User: Which surface does this minibinder cover on its target, a Fido domain-containing protein?

Target: MSSQTLFLTLEQILTIHTDQIERYGGSHGLRDLGLLESAVYRPGSTFAGEDLYSSIFDKAAALVHSLLLNHPFVDGNKRTAVASMILFLEMNDQNFISAEKEIIEFALWVENKKPSVGKIAQWIKKYSARLKF

Starting binder: MAERIERLKKLLEAELPEKQARFALNVGRRFADEAAKNGKTLKEFIDDFILYMFYIFPPPLVEQIKEALQ

Co-folded model of the target and the binder:
């Protein structure tokens, strides 16, 4: 049995963004398709045949880091980035649990302090537990 | 609730690869646990869960999921 990583597609992240705008307000709009594509594909990136982001937490960190900092949408980038990160983790057998205040502070921390992907992955791992089957 | 979860399980196992069915069932269990903890109604639980399922699954499957939870 293969435990291959399930990655979010461009279409799925666009769906998440549309829903976040519809439910919580803000302006629709994609500011830069290339920046969105870059963020979506980053978690699966390789160099010399090896994953650049090896663990699920590294991959989730790369995703949320890129969505927050690339800022590909007109509005709703923080909400979309966090929702996408949480969905990615859950698709890959991780339960992410954090209080709303901590999630807001996390997104601001990433945007303002621009920590390394490694530091972001450590934070994500702290708030994640492997799902039982 | 147990009968609803069993109907959902049968549907998901019939329609999805194992990892995706596991994902959906785990999310369903998590949403049900949070609903019970926070005093949410059955309708509130179903509405929240169905909105989440629309992120990943095509609308026809999500409608079947909604039906299974009725």
């Amino acid at each position: 049995m293969s435990s291959q990583t399930l990655f979010l597609t461009l279409e799925q992240i666009l769906t998440i963004h549309t829903d976040q705008i519809e439910r919580y307000g803000g302006s629709h709009g994609l500011r830069d398709l290339g920046l969105l594509e870059s963020a979506v594909y980053r978690p699966g990136s390789t160099f010399a045949g090896e994953d650049l982001y090896s663990s699920i937490f590294d991959k989730a960190a790369a995703l949320v880091h890129s969505l927050l900092l690339n800022h590909p949408f007109v509005d709703g980038n923080k909400r979309t980035a966090v929702a996408s990160m949480i969905l990615f983790l859950e698709m890959n057998d991780q339960n992410f649990i954090s209080a709303e205040k901590e999630i807001i502070e996390f997104a601001l921390w990433v945007e303002n302090k621009k920590p390394s992907v490694g530091k972001i992955a450590q934070w994500i791992k702290k708030y994640s537990a492997r799902l039982k089957f | 609730m147990a009968e609803r979860i069993e109907r959902l399980k049968k549907l998901l196992e019939a329609e999805l690869p194992e990892k995706q069915a596991r994902f959906a069932l785990n999310v369903g269990r998590r949403f049900a646990d949070e609903a019970a903890k926070n005093g949410k109604t059955l309708k509130e639980f179903i509405d929240d869960f169905i909105l989440y399922m629309f992120y990943i699954f095509p609308p026809p499957l999500v409608e079947q999921i909604k039906e299974a939870l009725q």

Reply: The site is a largely helical surface bordered by loops, with a mix of hydrophobic, polar and charged side chains. All structures and changes in binding discussed here are computed, not measured. Each trial makes one mutation in the running best, initially the 70-residue starting binder.

User: Is F23M deleterious to binding of the target?

Reply: Yes, it is predicted to be deleterious. A flexible methionine replaces an aromatic ring in the binder's second helix. Neither version can be placed reliably on the target, so contacts cannot explain the drop.

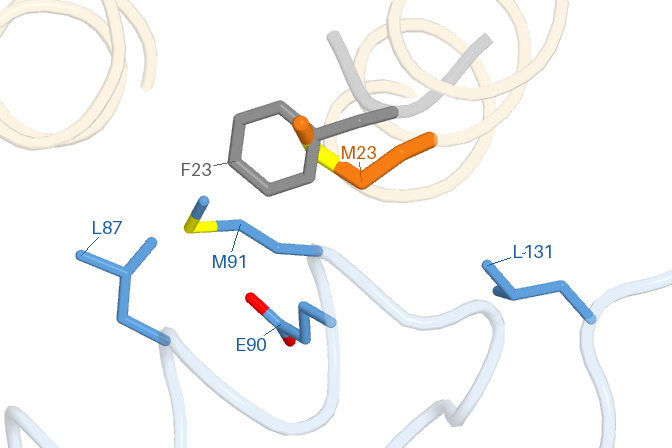
F23M, with the old side chain in gray, the new one in orange, and target Leu87, Glu90, Met91 and Leu131 in blue. Only one of the repeated predictions is pictured each time, with dashes for its possible hydrogen bonds; the text counts only contacts that most of the models share.

User: If we make Y55F, do we lose affinity?

Reply: Yes, predicted affinity falls. Tyr55, in the binder's third helix, loses only its hydroxyl, which suggests that this group is useful. With both binding modes uncertain, no partner can be assigned to it here.

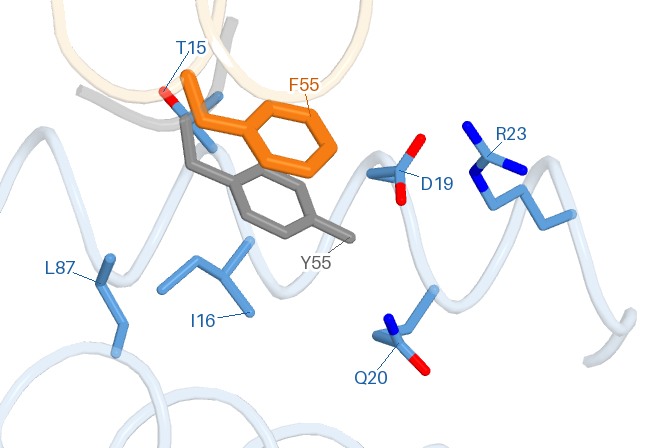
Y55F, shown with target Thr15, Ile16, Asp19, Gln20, Arg23 and Leu87.

User: Does L51G sacrifice binding strength?

Reply: No, predicted strength improves greatly, and this variant becomes the running best. The binder now takes a well-defined position, with Gly51 in its third helix just grazing target Arg23. Glycine has no side chain to offer and usually destabilizes helices, so the likely benefit is the removal of a leucine that obstructs docking.

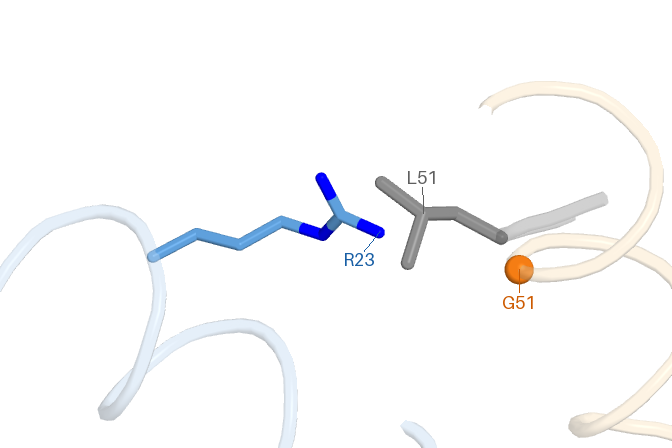
L51G, shown with target Arg23.

User: After F23A, how well does this binder bind?

Reply: Probably far less well than before. In the running best, Phe23 rests against target Leu87, Glu90 and Met91, while the alanine variant has no dependable placement. A methyl group presumably cannot cover this mostly hydrophobic patch as the ring does.

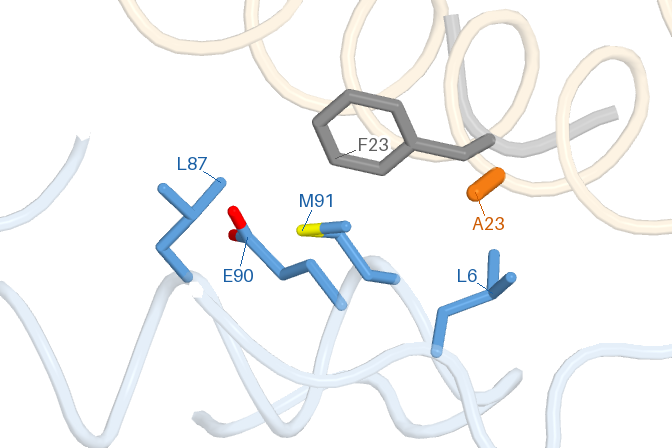
F23A, with target Leu6, Leu87, Glu90 and Met91.

User: Label the Y55K variant as gain, loss, or neutral with respect to binding.

Reply: Loss, and a large one in the prediction. Binder Tyr55 lies against target Ile16, Asp19 and Leu87 and hydrogen-bonds to Asp19 and Gln20. With lysine, docking becomes uncertain. Its charge could in principle pair with the aspartate, but apparently cannot replace a ring tipped with a hydroxyl.

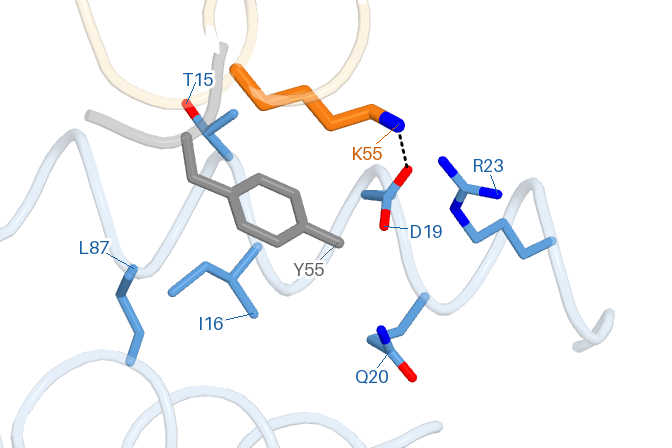
Y55K, with target residues including Ile16, Asp19, Gln20 and Leu87.

User: What's the verdict on K19W?

Reply: Unfavorable, with much weaker predicted binding. Lys19, in the binder's second helix, touches target Ser2, Leu6 and Asn92, and hydrogen-bonds to Asn92 and the Gln4 backbone. The tryptophan variant finds no clear fit, perhaps because a bulky ring cannot reach between these loops like a slender, amine-tipped chain.

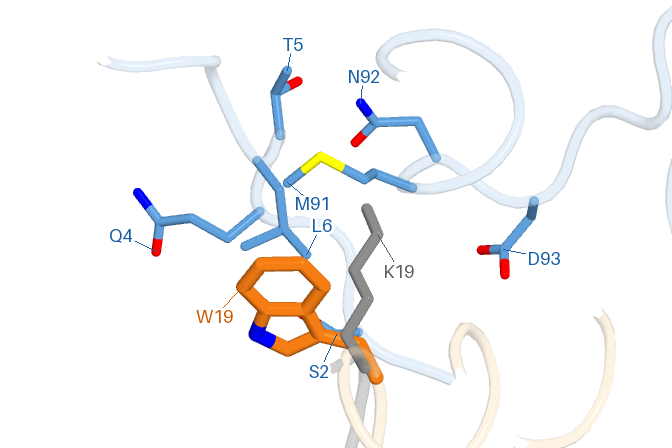
K19W overlaid on the earlier design's pose, with target residues including Ser2, Gln4, Leu6 and Asn92.

User: Is E18V deleterious to binding?

Reply: Yes, strongly so in the prediction. Glu18, in the binder's second helix, has no lasting contact with the target, yet valine leaves the complex poorly defined. Contacts do not explain this, though valine's weaker preference for helices might contribute.

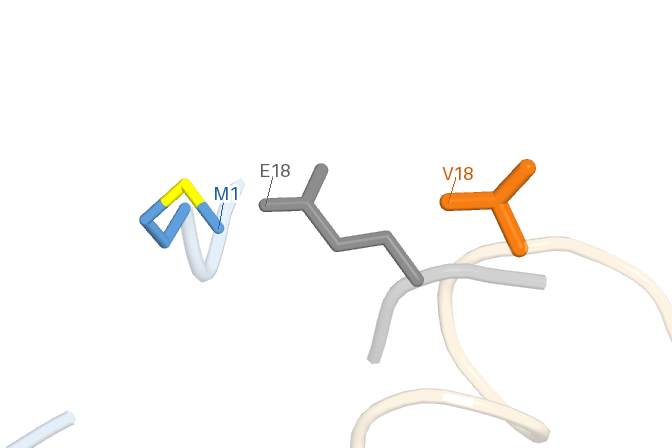
E18V, shown with target Met1.

User: If we make F54K, do we lose affinity?

Reply: No, we are predicted to gain it, so F54K joins L51G in the running best. Both side chains at this third-helix position only brush target Thr15, so no new contact accounts for the gain. Lysine may simply suit a position near solvent better than phenylalanine does.

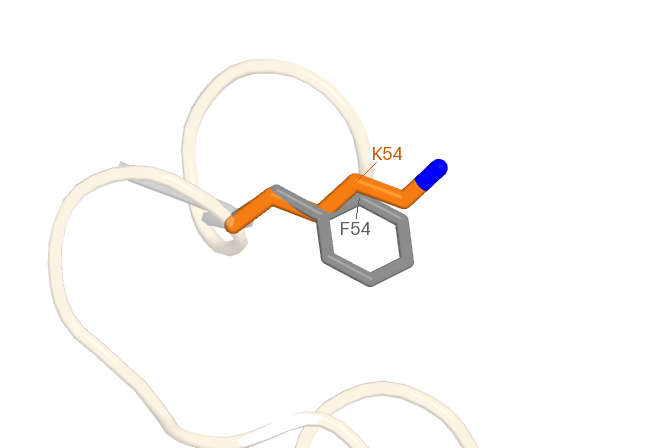
F54K, with no target residue near enough to be drawn.

User: Does R30Y sacrifice binding strength?

Reply: Yes, a great deal of predicted strength is sacrificed. Arg30, in the binder's second helix, forms a salt bridge with target Glu90. Neutral tyrosine cannot supply that charge pairing, which may be why the variant lacks a convincing binding mode.

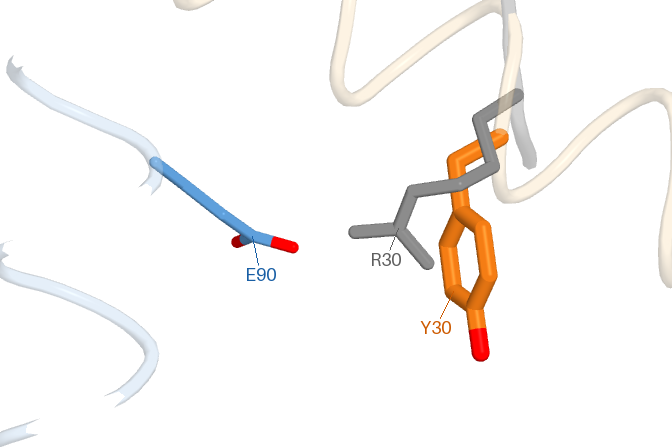
R30Y overlaid on the earlier design's pose, with target Glu90.

User: After Y52D, how well does this binder bind?

Reply: Probably much less well. Tyr52, in the binder's third helix, leans on target Leu87 and hydrogen-bonds to Glu90. With aspartate, the binder's placement is unresolved. Losing the ring and bringing a negative charge toward that glutamate could both hurt.

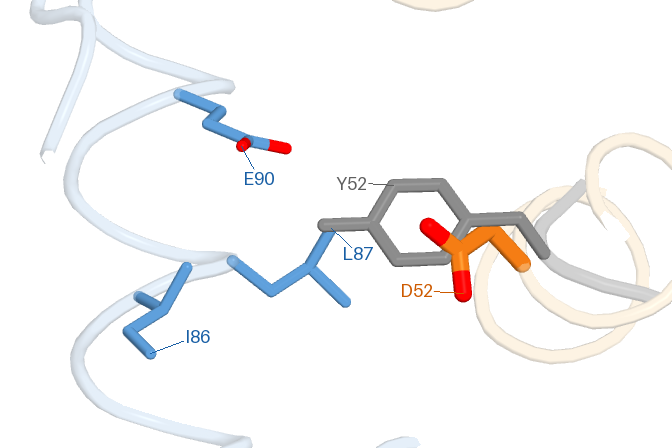
Y52D, with target Ile86, Leu87 and Glu90.

User: Label R22M as gain, loss, or neutral for binding.

Reply: A large predicted loss. Arg22, in the binder's second helix, makes a salt bridge with target Asp93 and lies against Phe133. The methionine variant does not dock reliably, suggesting that a long side chain is insufficient here without the charged tip.

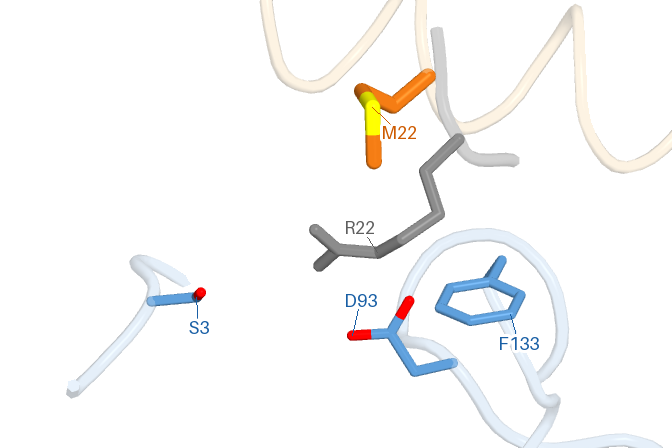
R22M, with target Ser3, Asp93 and Phe133.

User: What's the verdict on Y55I?

Reply: Unfavorable, with binding expected to be far weaker. In the running best, Tyr55 contacts target Ile16, Asp19 and Leu87 and hydrogen-bonds to Asp19. Isoleucine keeps only the Ile16 contact. Taken with the phenylalanine and lysine results, this suggests that the site rewards both the ring's reach and its hydroxyl.

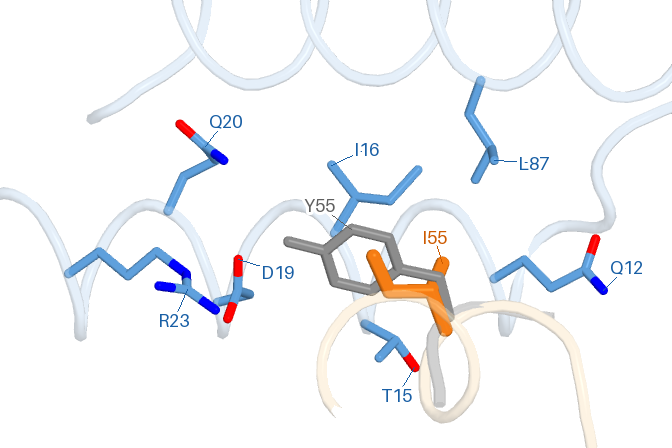
Y55I, with target residues including Ile16, Asp19, Gln20 and Leu87.

User: Is I56D deleterious to binding of the target?

Reply: Yes, it is predicted to be highly deleterious. Ile56, in the binder's third helix, hydrogen-bonds through its backbone to target Gln12 and nestles against target Leu87 and Met91. Aspartate leaves no trustworthy arrangement, plausibly because burying a charge beside those hydrophobic residues is costly.

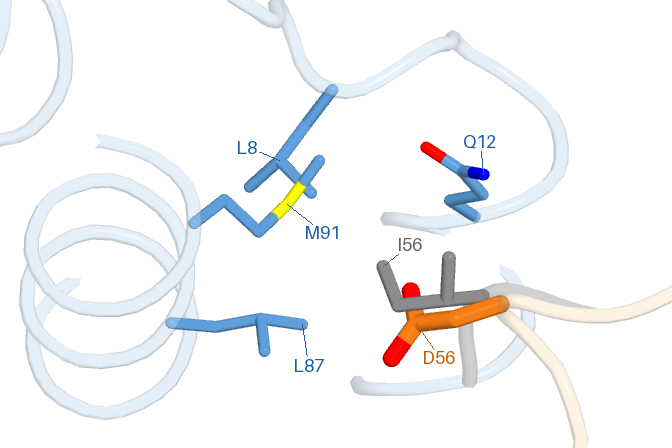
I56D overlaid on the earlier design's pose, with target Leu8, Gln12, Leu87 and Met91.

User: If we make K19H, do we lose affinity?

Reply: Yes, computed affinity falls sharply. Binder Lys19 touches target Leu6 and hydrogen-bonds to Asn92 and the Gln4 backbone, whereas the histidine variant cannot be placed with confidence. Shorter and mostly uncharged, histidine probably cannot bridge the same partners.

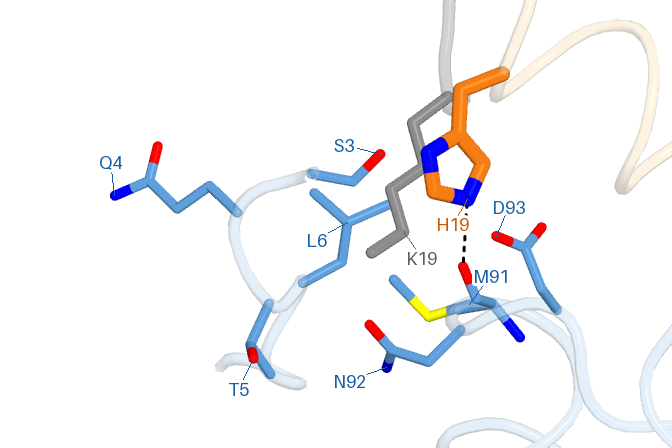
K19H, with target residues including Gln4, Leu6 and Asn92.

User: Does A36E sacrifice binding strength?

Reply: No, predicted strength is roughly preserved. Neither alanine nor glutamate at this second-helix position engages the target consistently, which fits the lack of effect. The mutation is not carried forward.

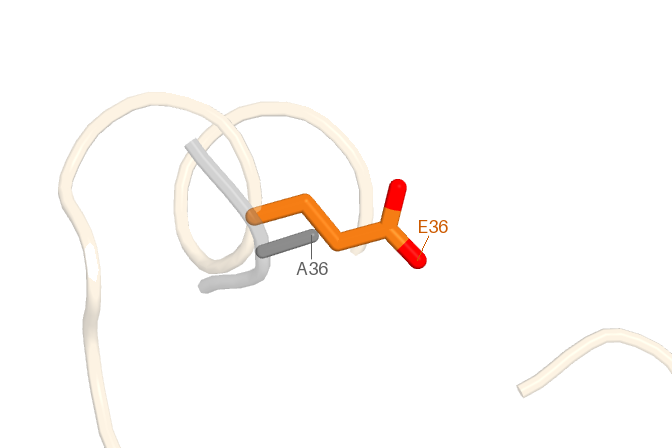
A36E, with no target residue close enough to show.

User: After K19R, how well does this binder bind?

Reply: Probably far less well than before. Arginine keeps the hydrogen bonds to target Asn92 and the Gln4 backbone, still touches Leu6, and even adds a salt bridge with Asp93. However, packing against Asn92 disappears, as does the backbone hydrogen bond from binder Ile56 to target Gln12. The larger tip may shift the binder, so that a local gain costs a contact elsewhere.

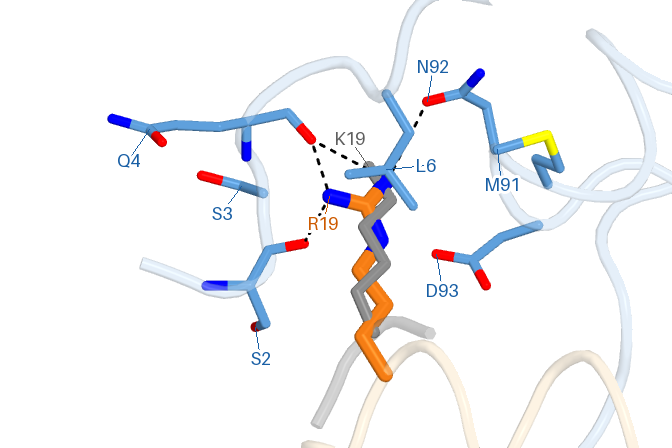
K19R, with target residues including Gln4, Leu6, Asn92 and Asp93.

User: Label the I56A variant as gain, loss, or neutral.

Reply: A large predicted gain, and I56A is added to the running best. Binder Ala56 keeps the backbone hydrogen bond to target Gln12 but gives up the contacts with Leu87 and Met91, and binder Tyr55 also parts from target Leu87. These losses do not explain the improvement. A small, uncharged, helix-favoring residue may let the helix sit more comfortably, without the penalty suspected for aspartate.

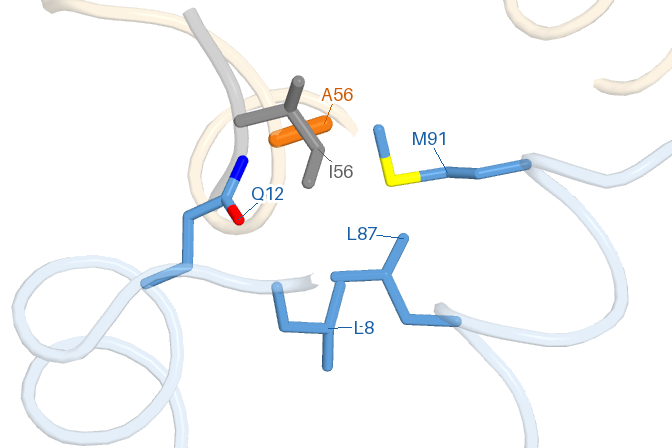
I56A, with target Leu8, Gln12, Leu87 and Met91.

User: What's the verdict on K19N?

Reply: Unfavorable, with weaker predicted binding. Binder Lys19 now hydrogen-bonds to target Ser3, Asn92 and the Gln4 backbone, while resting against Leu6 and Asn92. Asparagine retains only the Leu6 contact. Although polar, it seems too short to reach those hydrogen-bond partners.

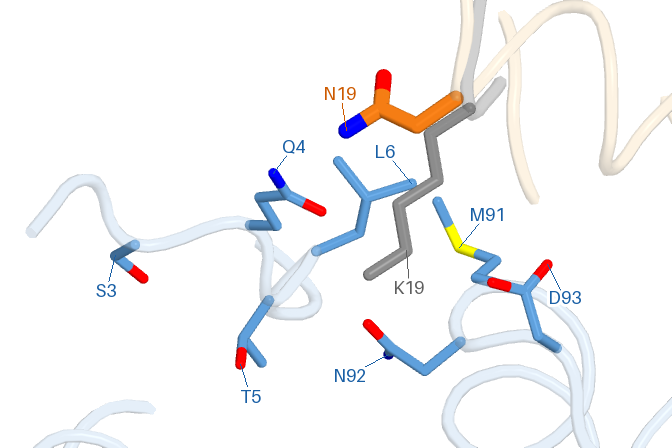
K19N, with target residues including Ser3, Gln4, Leu6 and Asn92.

User: Which design ranks best overall?

Reply: The variant carrying L51G, F54K and I56A. It is predicted to bind far better than the starting binder, with a confidently modelled interface.

Final binder: MAERIERLKKLLEAELPEKQARFALNVGRRFADEAAKNGKTLKEFIDDFIGYMKYAFPPPLVEQIKEALQ

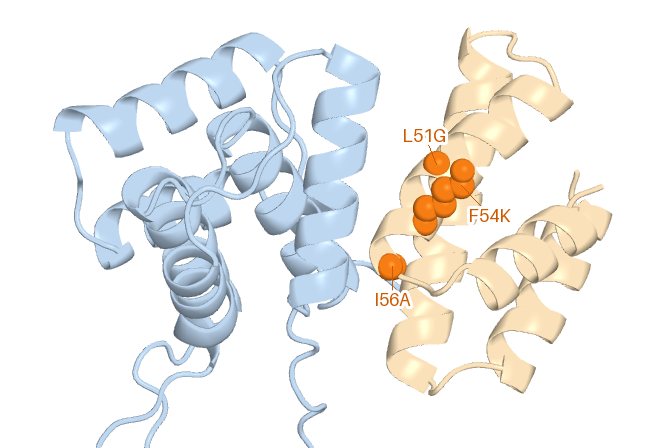
The whole final complex, with the target in pale blue, the binder in pale orange, and side chains that differ from the start as orange spheres.

User: What does this target want from a binder?

Reply: The predictions favor an interface carried by two binder helices. On the second helix, they favor aromatic Phe23 against target Leu87, Glu90 and Met91, and Lys19 hydrogen-bonding into the target's loops. Binder Arg22 and Arg30 supply positive charges for target Asp93 and Glu90, respectively. Binder Gln20 also touches target Leu6, and binder Asn26 meets target Leu131 and Phe133, though no trial tests either position.

On the third helix, they favor tyrosines that both pack and hydrogen-bond: Tyr52 at target Leu87 and Glu90, and Tyr55 at target Ile16, Asp19 and Gln20. Beside these, the binder does better with small Gly51 and Ala56, the latter bonding through its backbone to target Gln12, and with Lys54 at the edge.

The predictions argue against removing the binder's interface rings or salt bridges, restoring bulk at positions 51 and 56, placing aspartate at 52 or 56, or putting valine at 18. At binder position 19, they favor lysine over every replacement tried, even the similarly charged arginine.